Researcher: What is the target, and where does the antibody sit?

Modeller: It is an acyl carrier protein from Novosphingobium. The antibody Fv covers a largely helical surface with both acidic and hydrophobic side chains. All structures and binding outcomes here are computed rather than measured, so experiments might disagree.

Researcher: The target sequence is: MTVTAQAILSTIAAEAGLDEEALKPDATLEELDISSLDLASAVFALEDNFGIEVEPSDIDRSFTVSRLIDHVMSLADK

The starting design, numbered sequentially along each chain, is: VH: EVKLEESGGGLVQPGGSMKLSCVASRFDFSEYVINWVRQSPEKGLEWVAQINNGSNSYATHYAESVKGRFTISRDDSKSSVYLQMNNLRAEDTGIYYCTGPAGKNWGQGTLVTVSA VL: DIVMTQAAPSVPVTPGESVSISCRSSKSLVAYYGLSRLYWFLQRPGQSPQLLIYRASRRASGVPDRFSGSGSGTAFTLRISRVEAEDVGVYYCMQNEGGPYTFGAGTKLELK

Here is the predicted structure of the unmutated complex.
């Protein structure tokens, strides 16, 4: 069984304090007001929850939600 | 609300074996990393073992004090994690908890007593 | 292994007082935007540990705001304002940054 895109989305939403419905695929993290602190917290949560090691310097607030999820999903498929 | 329930503890002689179980309810932990942590008066809280999800090929990790003697496994279809403990020593006595990631969820614990 | 040290084995308190519980790590824990892999747990008498604070400063779900965590590097503090009787128990710190997870020996909060 693999980690799902929905599980990743839910984790990001929880760490950012947003409803999942607010995380539109084509919106950037910056447009959603997801801070660098929130993003860092989400990265730690992905490691803790799912064992996914995300390099913080490989992502930033210019990513869309869909790009971020795709990036994390690619790391989970190892 | 998430609920974890450990079972299988009891009294065992040194050198013996025991298998602990942890069952989750209201919690699909097939995607999550799961841990065993034990507690004793002498050593306090001590992490014992971890098992990853299928995306990480169910990779396992063990404390040095239990490597080669303990085996963690999971059955995601039963929402269960197991700890097979072999060649038990007095130092393994304690309450064994299964936990979610970073200790977010803890079961009630099951007591393992290793005594002659 | 990273050794976690809680120098005070117990702290007496009167309900309504504020207290601080200290935790030190043998190795500096990496801070990223003020977040360190440092966690606080409460174990009430007869109960399992429960998570209070994660990543040094963030409160777990359902934890009252009178609990707060701070610190970085090697020194961390849990502060409890307006202590209530239900806060009695043993407080543990834990790190999960390097090597195996390791816990402090605990600090018991006792009513006096």
């Amino acid at each position: 069984m693999t980690v799902t895109a929905q599980a990743i989305l839910s984790t990001i939403a929880a760490e950012a304090g947003l409803d999942e419905e607010a995380l539109k695929p084509d919106a950037t993290l910056e447009e959603l007001d997801i801070s660098s602190l929130d993003l860092a917290s989400a990265v730690f949560a992905l490691e803790d929850n799912f064992g996914i090691e995300v390099e913080p310097s490989d992502i930033d607030r210019s990513f869309t939600v869909s790009r971020l999820i795709d990036h994390v999903m690619s790391l989970a498929d190892k | 609300e998430v609920k974890l329930e450990e079972s299988g503890g009891g009294l065992v002689q040194p050198g013996g074996s025991m298998k602990l179980s942890c069952v989750a309810s209201r919690f699909d932990f097939s995607e999550y990393v799961i841990n065993w942590v034990r507690q004793s008066p002498e050593k306090g809280l001590e992490w014992v073992a971890q098992i990853n999800n299928g995306s990480n090929s169910y990779a396992t990790h063990y404390a040095e004090s239990v490597k080669g003697r303990f085996t963690i496994s999971r059955d995601d279809s039963k929402s269960s994690v197991y700890l097979q403990m072999n060649n038990l020593r007095a130092e393994d006595t304690g309450i064994y908890y299964c936990t979610g990631p970073a200790g977010k969820n803890w079961g009630q614990g099951t007591l393992v007593t290793v005594s002659a | 292994d990273i050794v976690m040290t809680q120098a005070a084995p117990s702290v007496p308190v009167t309900p309504g007082e504020s207290v601080s519980i200290s935790c030190r790590s043998s190795k500096s824990l990496v801070a990223y935007y003020g977040l360190s892999r440092l966690y606080w747990f409460l174990q009430r008498p007869g109960q399992s540990p429960q998570l209070l604070i994660y990543r040094a400063s963030r409160r777990a779900s359902g934890v009252p705001d009178r609990f707060s965590g701070s610190g970085s590097g090697t020194a961390f503090t849990l502060r409890i304002s307006r202590v209530e009787a239900e806060d009695v128990g043993v407080y543990y710190c834990m790190q999960n940054e390097g090597g195996p997870y390791t816990f402090g020996a605990g600090t018991k909060l006792e009513l006096k």

The first round changes light-chain Tyr32 to Phe. The tyrosine rests against target Ala40, Phe44 and Pro56. What happens?

Modeller: Predicted binding is reduced. The variant has no reliable placement, so its contacts are unknown. Since the ring remains, the hydroxyl may matter, though the original contacts do not show why.

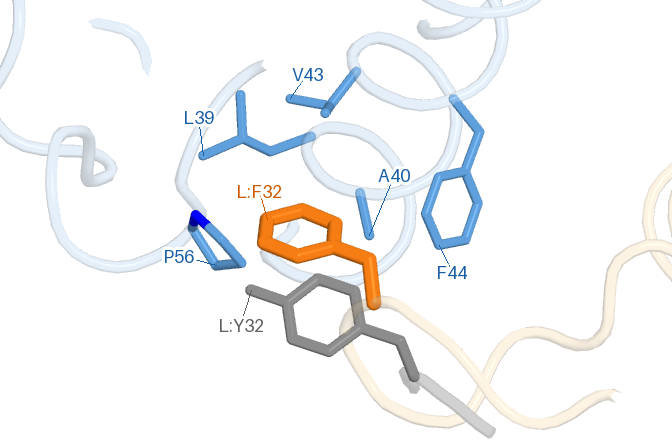
Light-chain Tyr32 to Phe, with the old side chain gray, the new one orange, and target residues including Ala40, Phe44 and Pro56 blue. Throughout, dashed lines are the polar contacts of just the one model drawn; the text goes by what most predictions agree on, which may be fewer bonds.

Researcher: Light-chain Arg37 lies against target Phe44 and forms a salt bridge with Glu47. What about Arg37 to Asn?

Modeller: Computed binding goes down, and the pose is uncertain. A short, neutral asparagine cannot form that salt bridge, which may explain the loss.

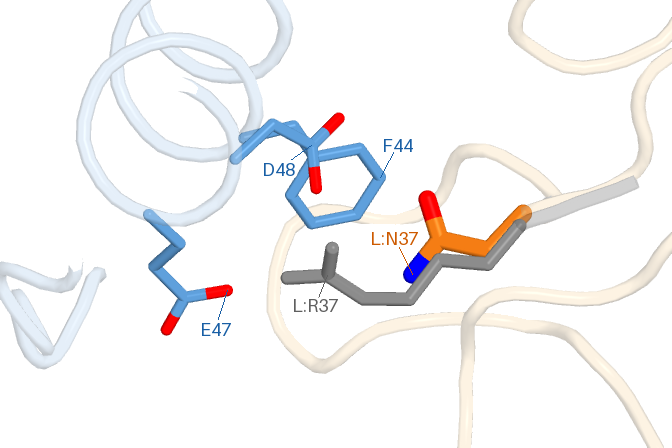
Light-chain Arg37 to Asn, overlaid on the earlier pose beside target Phe44, Glu47 and Asp48.

Researcher: And heavy-chain Ser55 to Arg? The serine hydrogen-bonds to the backbone of target Met1 and Val3 and touches Ala76.

Modeller: It scores below the baseline, our running best, with no dependable geometry. Arginine may be too bulky so near the target's backbone.

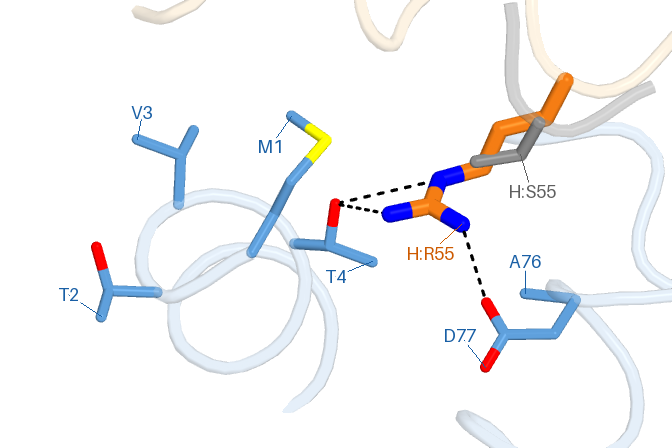
Heavy-chain Ser55 to Arg, near target Met1, Val3 and Ala76.

Researcher: Light-chain Tyr33 contacts target Ser36 and Ala40. How does Tyr33 to Phe fare?

Modeller: The substitution is predicted to impair binding and leaves the placement unclear. The original contacts do not explain why removing the hydroxyl matters.

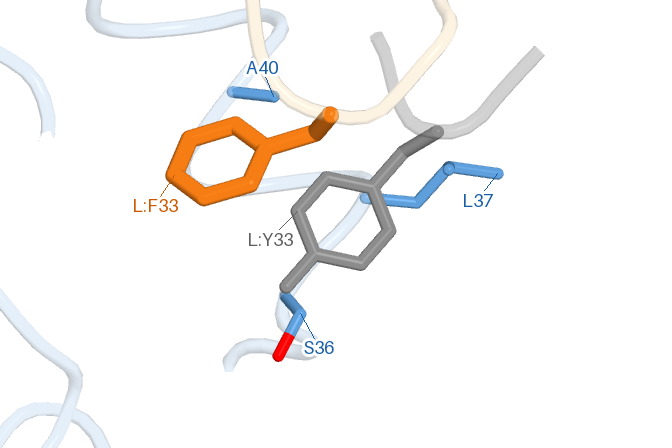
Light-chain Tyr33 to Phe, with target Ser36, Leu37 and Ala40.

Researcher: Next is heavy-chain Tyr32 to Ser, where the ring leans on target Asn49 and Phe50.

Modeller: That is expected to be a weaker binder. Its contacts are unresolved, but serine probably cannot cover the surface the ring does.

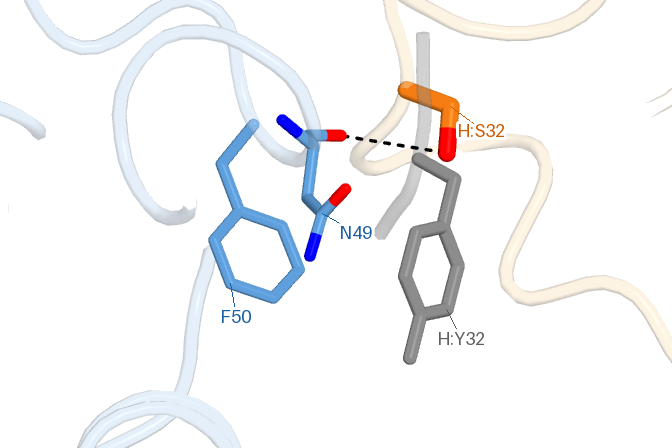
Heavy-chain Tyr32 to Ser, beside target Asn49 and Phe50.

Researcher: Light-chain Arg58 makes a salt bridge with target Glu15 and a hydrogen bond with Ser41. What does Arg58 to Trp do?

Modeller: Predicted binding is reduced, and no trustworthy pose emerges. A bulky, neutral ring likely suits this acidic patch less than a flexible positive side chain.

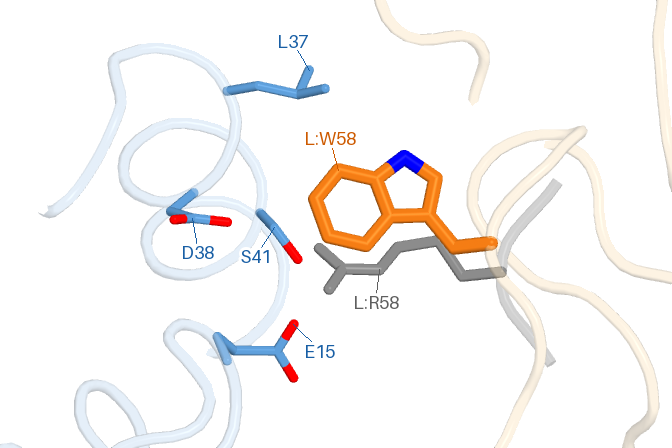
Light-chain Arg58 to Trp, with target Glu15, Asp38 and Ser41.

Researcher: Heavy-chain Gly54 only grazes target Met1. What about Gly54 to Ser?

Modeller: Computed binding goes down, with the arrangement uncertain. So faint a contact explains little, although the loop may need glycine's backbone freedom.

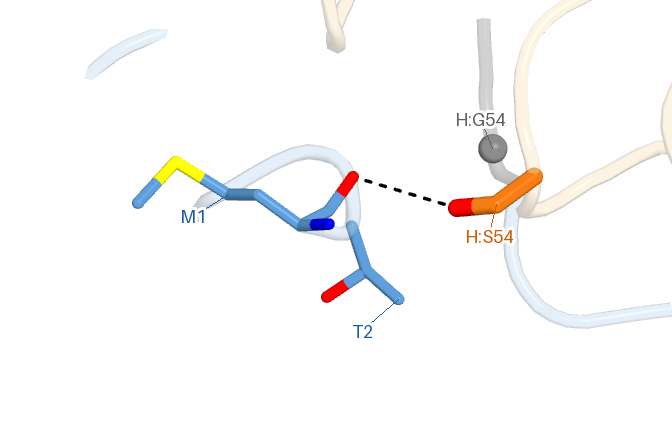
Heavy-chain Gly54 to Ser, near target Met1 and Thr2.

Researcher: Light-chain Arg55 forms salt bridges with target Glu15 and Asp48, hydrogen-bonds to Ser41 and the Phe44 backbone, and presses against Phe44 and Ala45. And Arg55 to Lys?

Modeller: It scores below the baseline and cannot be placed reliably. Lysine keeps the charge, so arginine's flat end group or its hydrogen bonding may be what is missed.

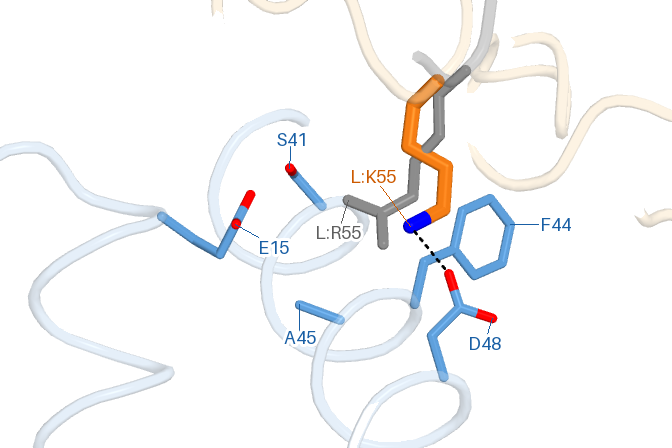
Light-chain Arg55 to Lys, among target Glu15, Ser41, Phe44, Ala45 and Asp48.

Researcher: What about heavy-chain Tyr32 to Ala, again at the contact with target Asn49 and Phe50?

Modeller: This is predicted to impair binding, with no clear pose. Serine and alanine both fall short, suggesting that this position needs a large packing surface.

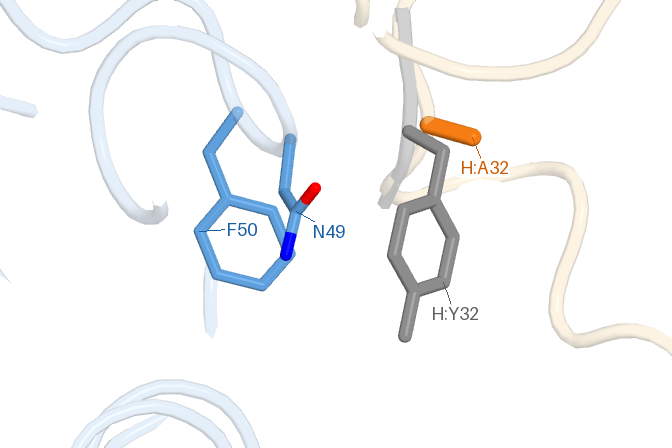
Heavy-chain Tyr32 to Ala, beside target Asn49 and Phe50.

Researcher: Heavy-chain Glu31 rests on target Phe50. How does Glu31 to Arg compare?

Modeller: It is expected to be a weaker binder, and its contacts are uncertain. The charge reverses, but the glutamate has no salt bridge to the target, so the cause is unclear.

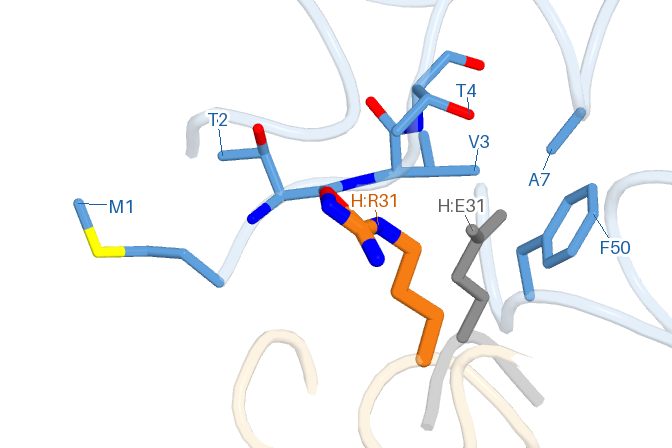
Heavy-chain Glu31 to Arg, with target Met1, Thr4 and Phe50.

Researcher: And heavy-chain Ser55 to Gly, where serine meets target Met1, Val3 and Ala76?

Modeller: Predicted binding is reduced, without a settled pose. With both larger and smaller replacements disfavored, serine may offer a useful combination of compactness and hydrogen bonding.

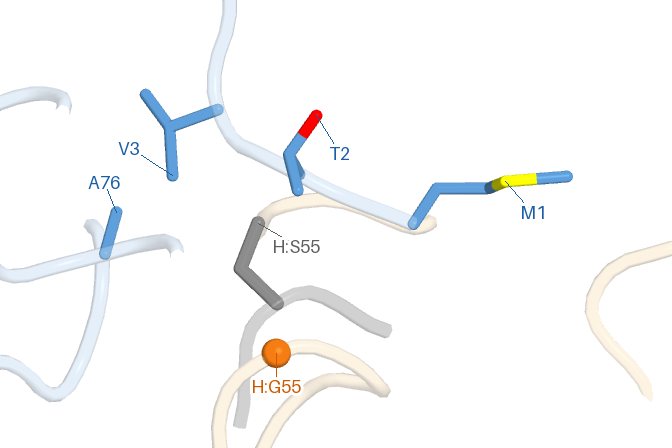
Heavy-chain Ser55 to Gly, near target Met1, Val3 and Ala76.

Researcher: The baseline is still the starting design. Heavy-chain Asn56 hydrogen-bonds to the backbone of target Phe50. What follows from Asn56 to Lys?

Modeller: Predicted binding is improved, and this becomes the baseline. Lysine hydrogen-bonds to the backbone of target Gly51 instead, while heavy-chain Glu31 gains a hydrogen bond to the target's Thr4 backbone. The longer side chain may reach a carbonyl while letting neighboring loops settle differently.

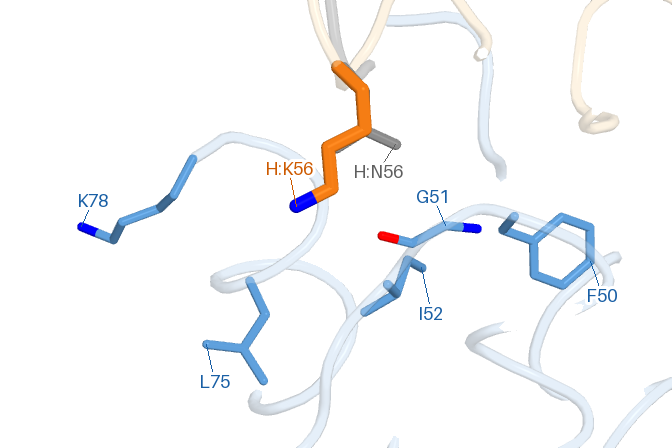
Heavy-chain Asn56 to Lys, with target Phe50, Gly51 and Ile52.

Researcher: On that baseline, the next round changes heavy-chain Val33 to Leu. Valine touches target Phe50 and shares a backbone hydrogen bond with Asn49.

Modeller: Computed binding goes down, so valine stays. Leucine keeps the backbone bond but loses the Phe50 packing, and heavy-chain Glu31 loses its bond to target Thr4. Valine's shorter, branched shape probably fits more snugly.

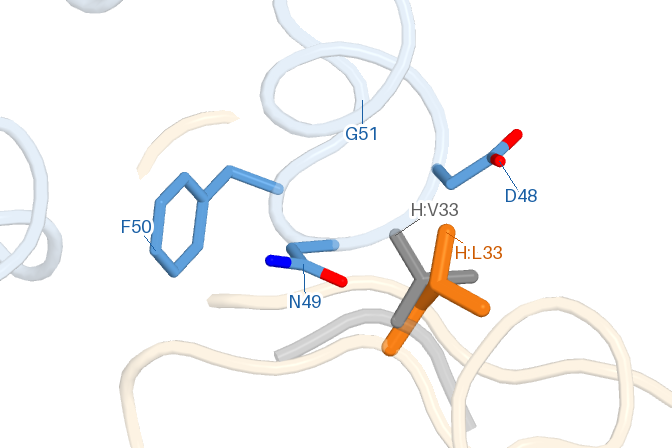
Heavy-chain Val33 to Leu, beside target Asn49 and Phe50.

Researcher: Heavy-chain Ser30 has no consistent target contact. What about Ser30 to Gly?

Modeller: It scores above the baseline and is carried forward. Glycine merely brushes target Met1, but heavy-chain Glu31 trades its packing against target Phe50 for Met1. Heavy-chain Asp76, in the framework, now also touches Met1 and hydrogen-bonds to its backbone. The benefit seems indirect, perhaps from a more flexible loop accommodating the target's N-terminus.

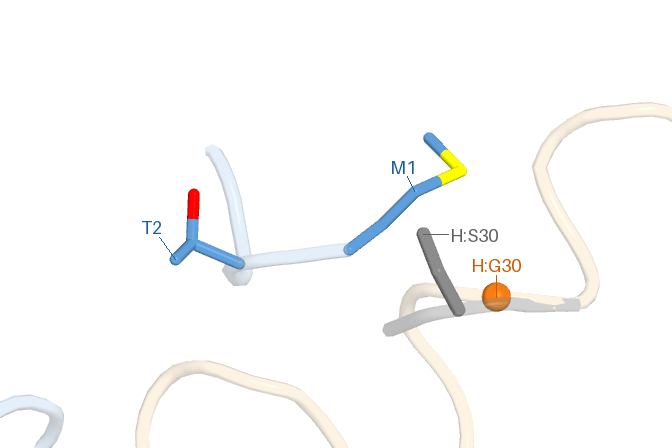
Heavy-chain Ser30 to Gly, near target Met1 and Thr2.

Researcher: In this baseline, light-chain Arg55 forms salt bridges with target Glu15 and Asp48 and lies against Phe44 and Ala45. What does Arg55 to Phe do?

Modeller: Computed binding goes up, and the substitution is kept. The ring gives up those salt bridges and nestles against target Ser41, Phe44 and Ala45. Light-chain Arg37 gains a hydrogen bond to the target's Phe44 backbone and packing against Glu47. Given the lysine result, albeit on an earlier baseline, a flat surface may matter more here than charge.

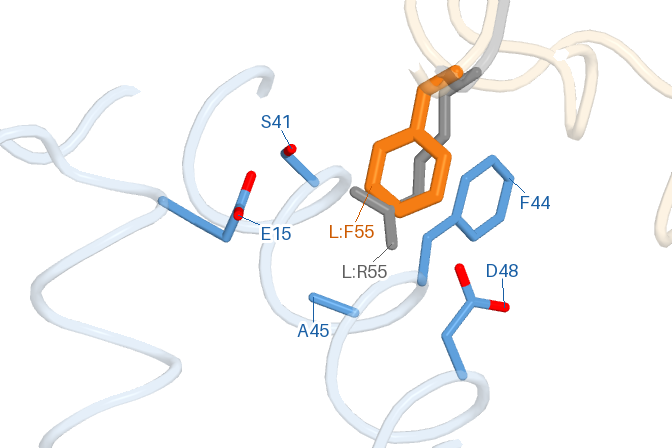
Light-chain Arg55 to Phe, among target Glu15, Ser41, Phe44, Ala45 and Asp48.

Researcher: Which design is best overall?

Modeller: The one combining heavy-chain Asn56 to Lys and Ser30 to Gly with light-chain Arg55 to Phe. It is expected to be a far stronger binder than the start, and its interface is predicted with confidence.

Its sequence is: VH: EVKLEESGGGLVQPGGSMKLSCVASRFDFGEYVINWVRQSPEKGLEWVAQINNGSKSYATHYAESVKGRFTISRDDSKSSVYLQMNNLRAEDTGIYYCTGPAGKNWGQGTLVTVSA VL: DIVMTQAAPSVPVTPGESVSISCRSSKSLVAYYGLSRLYWFLQRPGQSPQLLIYFASRRASGVPDRFSGSGSGTAFTLRISRVEAEDVGVYYCMQNEGGPYTFGAGTKLELK

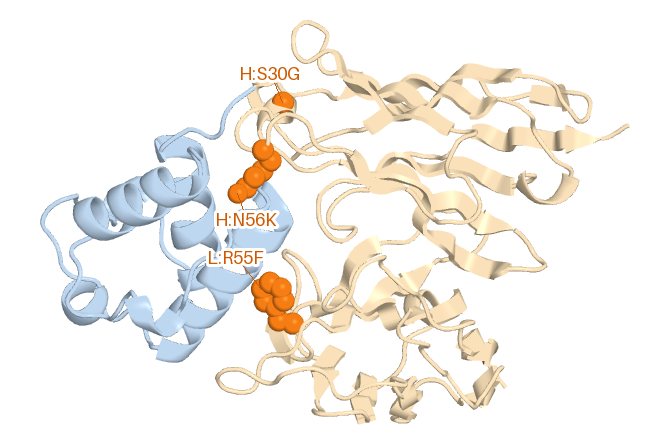
The final complex, with the target pale blue, the binder pale orange, and side chains that differ from the start as orange spheres.

Researcher: What does this target want from a binder?

Modeller: Along the target helix bearing Ala40 and Phe44, the predictions favor aromatic packing from light-chain Tyr32, Tyr33 and Phe55. Nearby acids are met by arginines: light-chain Arg37 pairs with target Glu47 and Asp48, and light-chain Arg58 with target Glu15 and Asp38. Light-chain Tyr39 and Asn96 hydrogen-bond to target Asp48, though neither is varied here.

Around target Asn49, Phe50 and Gly51, the predictions favor the heavy-chain's broad Tyr32, compact Val33 and long Lys56, which ends up packing against Gly51. Near the target's N-terminus, they favor small residues, heavy-chain Gly30, Gly54 and Ser55, alongside hydrogen bonding from heavy-chain Glu31.

They argue against stripping the hydroxyl from light-chain Tyr32 or Tyr33, shrinking heavy-chain Tyr32, enlarging heavy-chain Val33 or Ser55, and replacing light-chain Arg37 or Arg58 with neutral residues. Nor is positive charge a general answer to this acidic target: arginine at heavy-chain 31 or 55 and lysine at light-chain 55 all reduce predicted binding.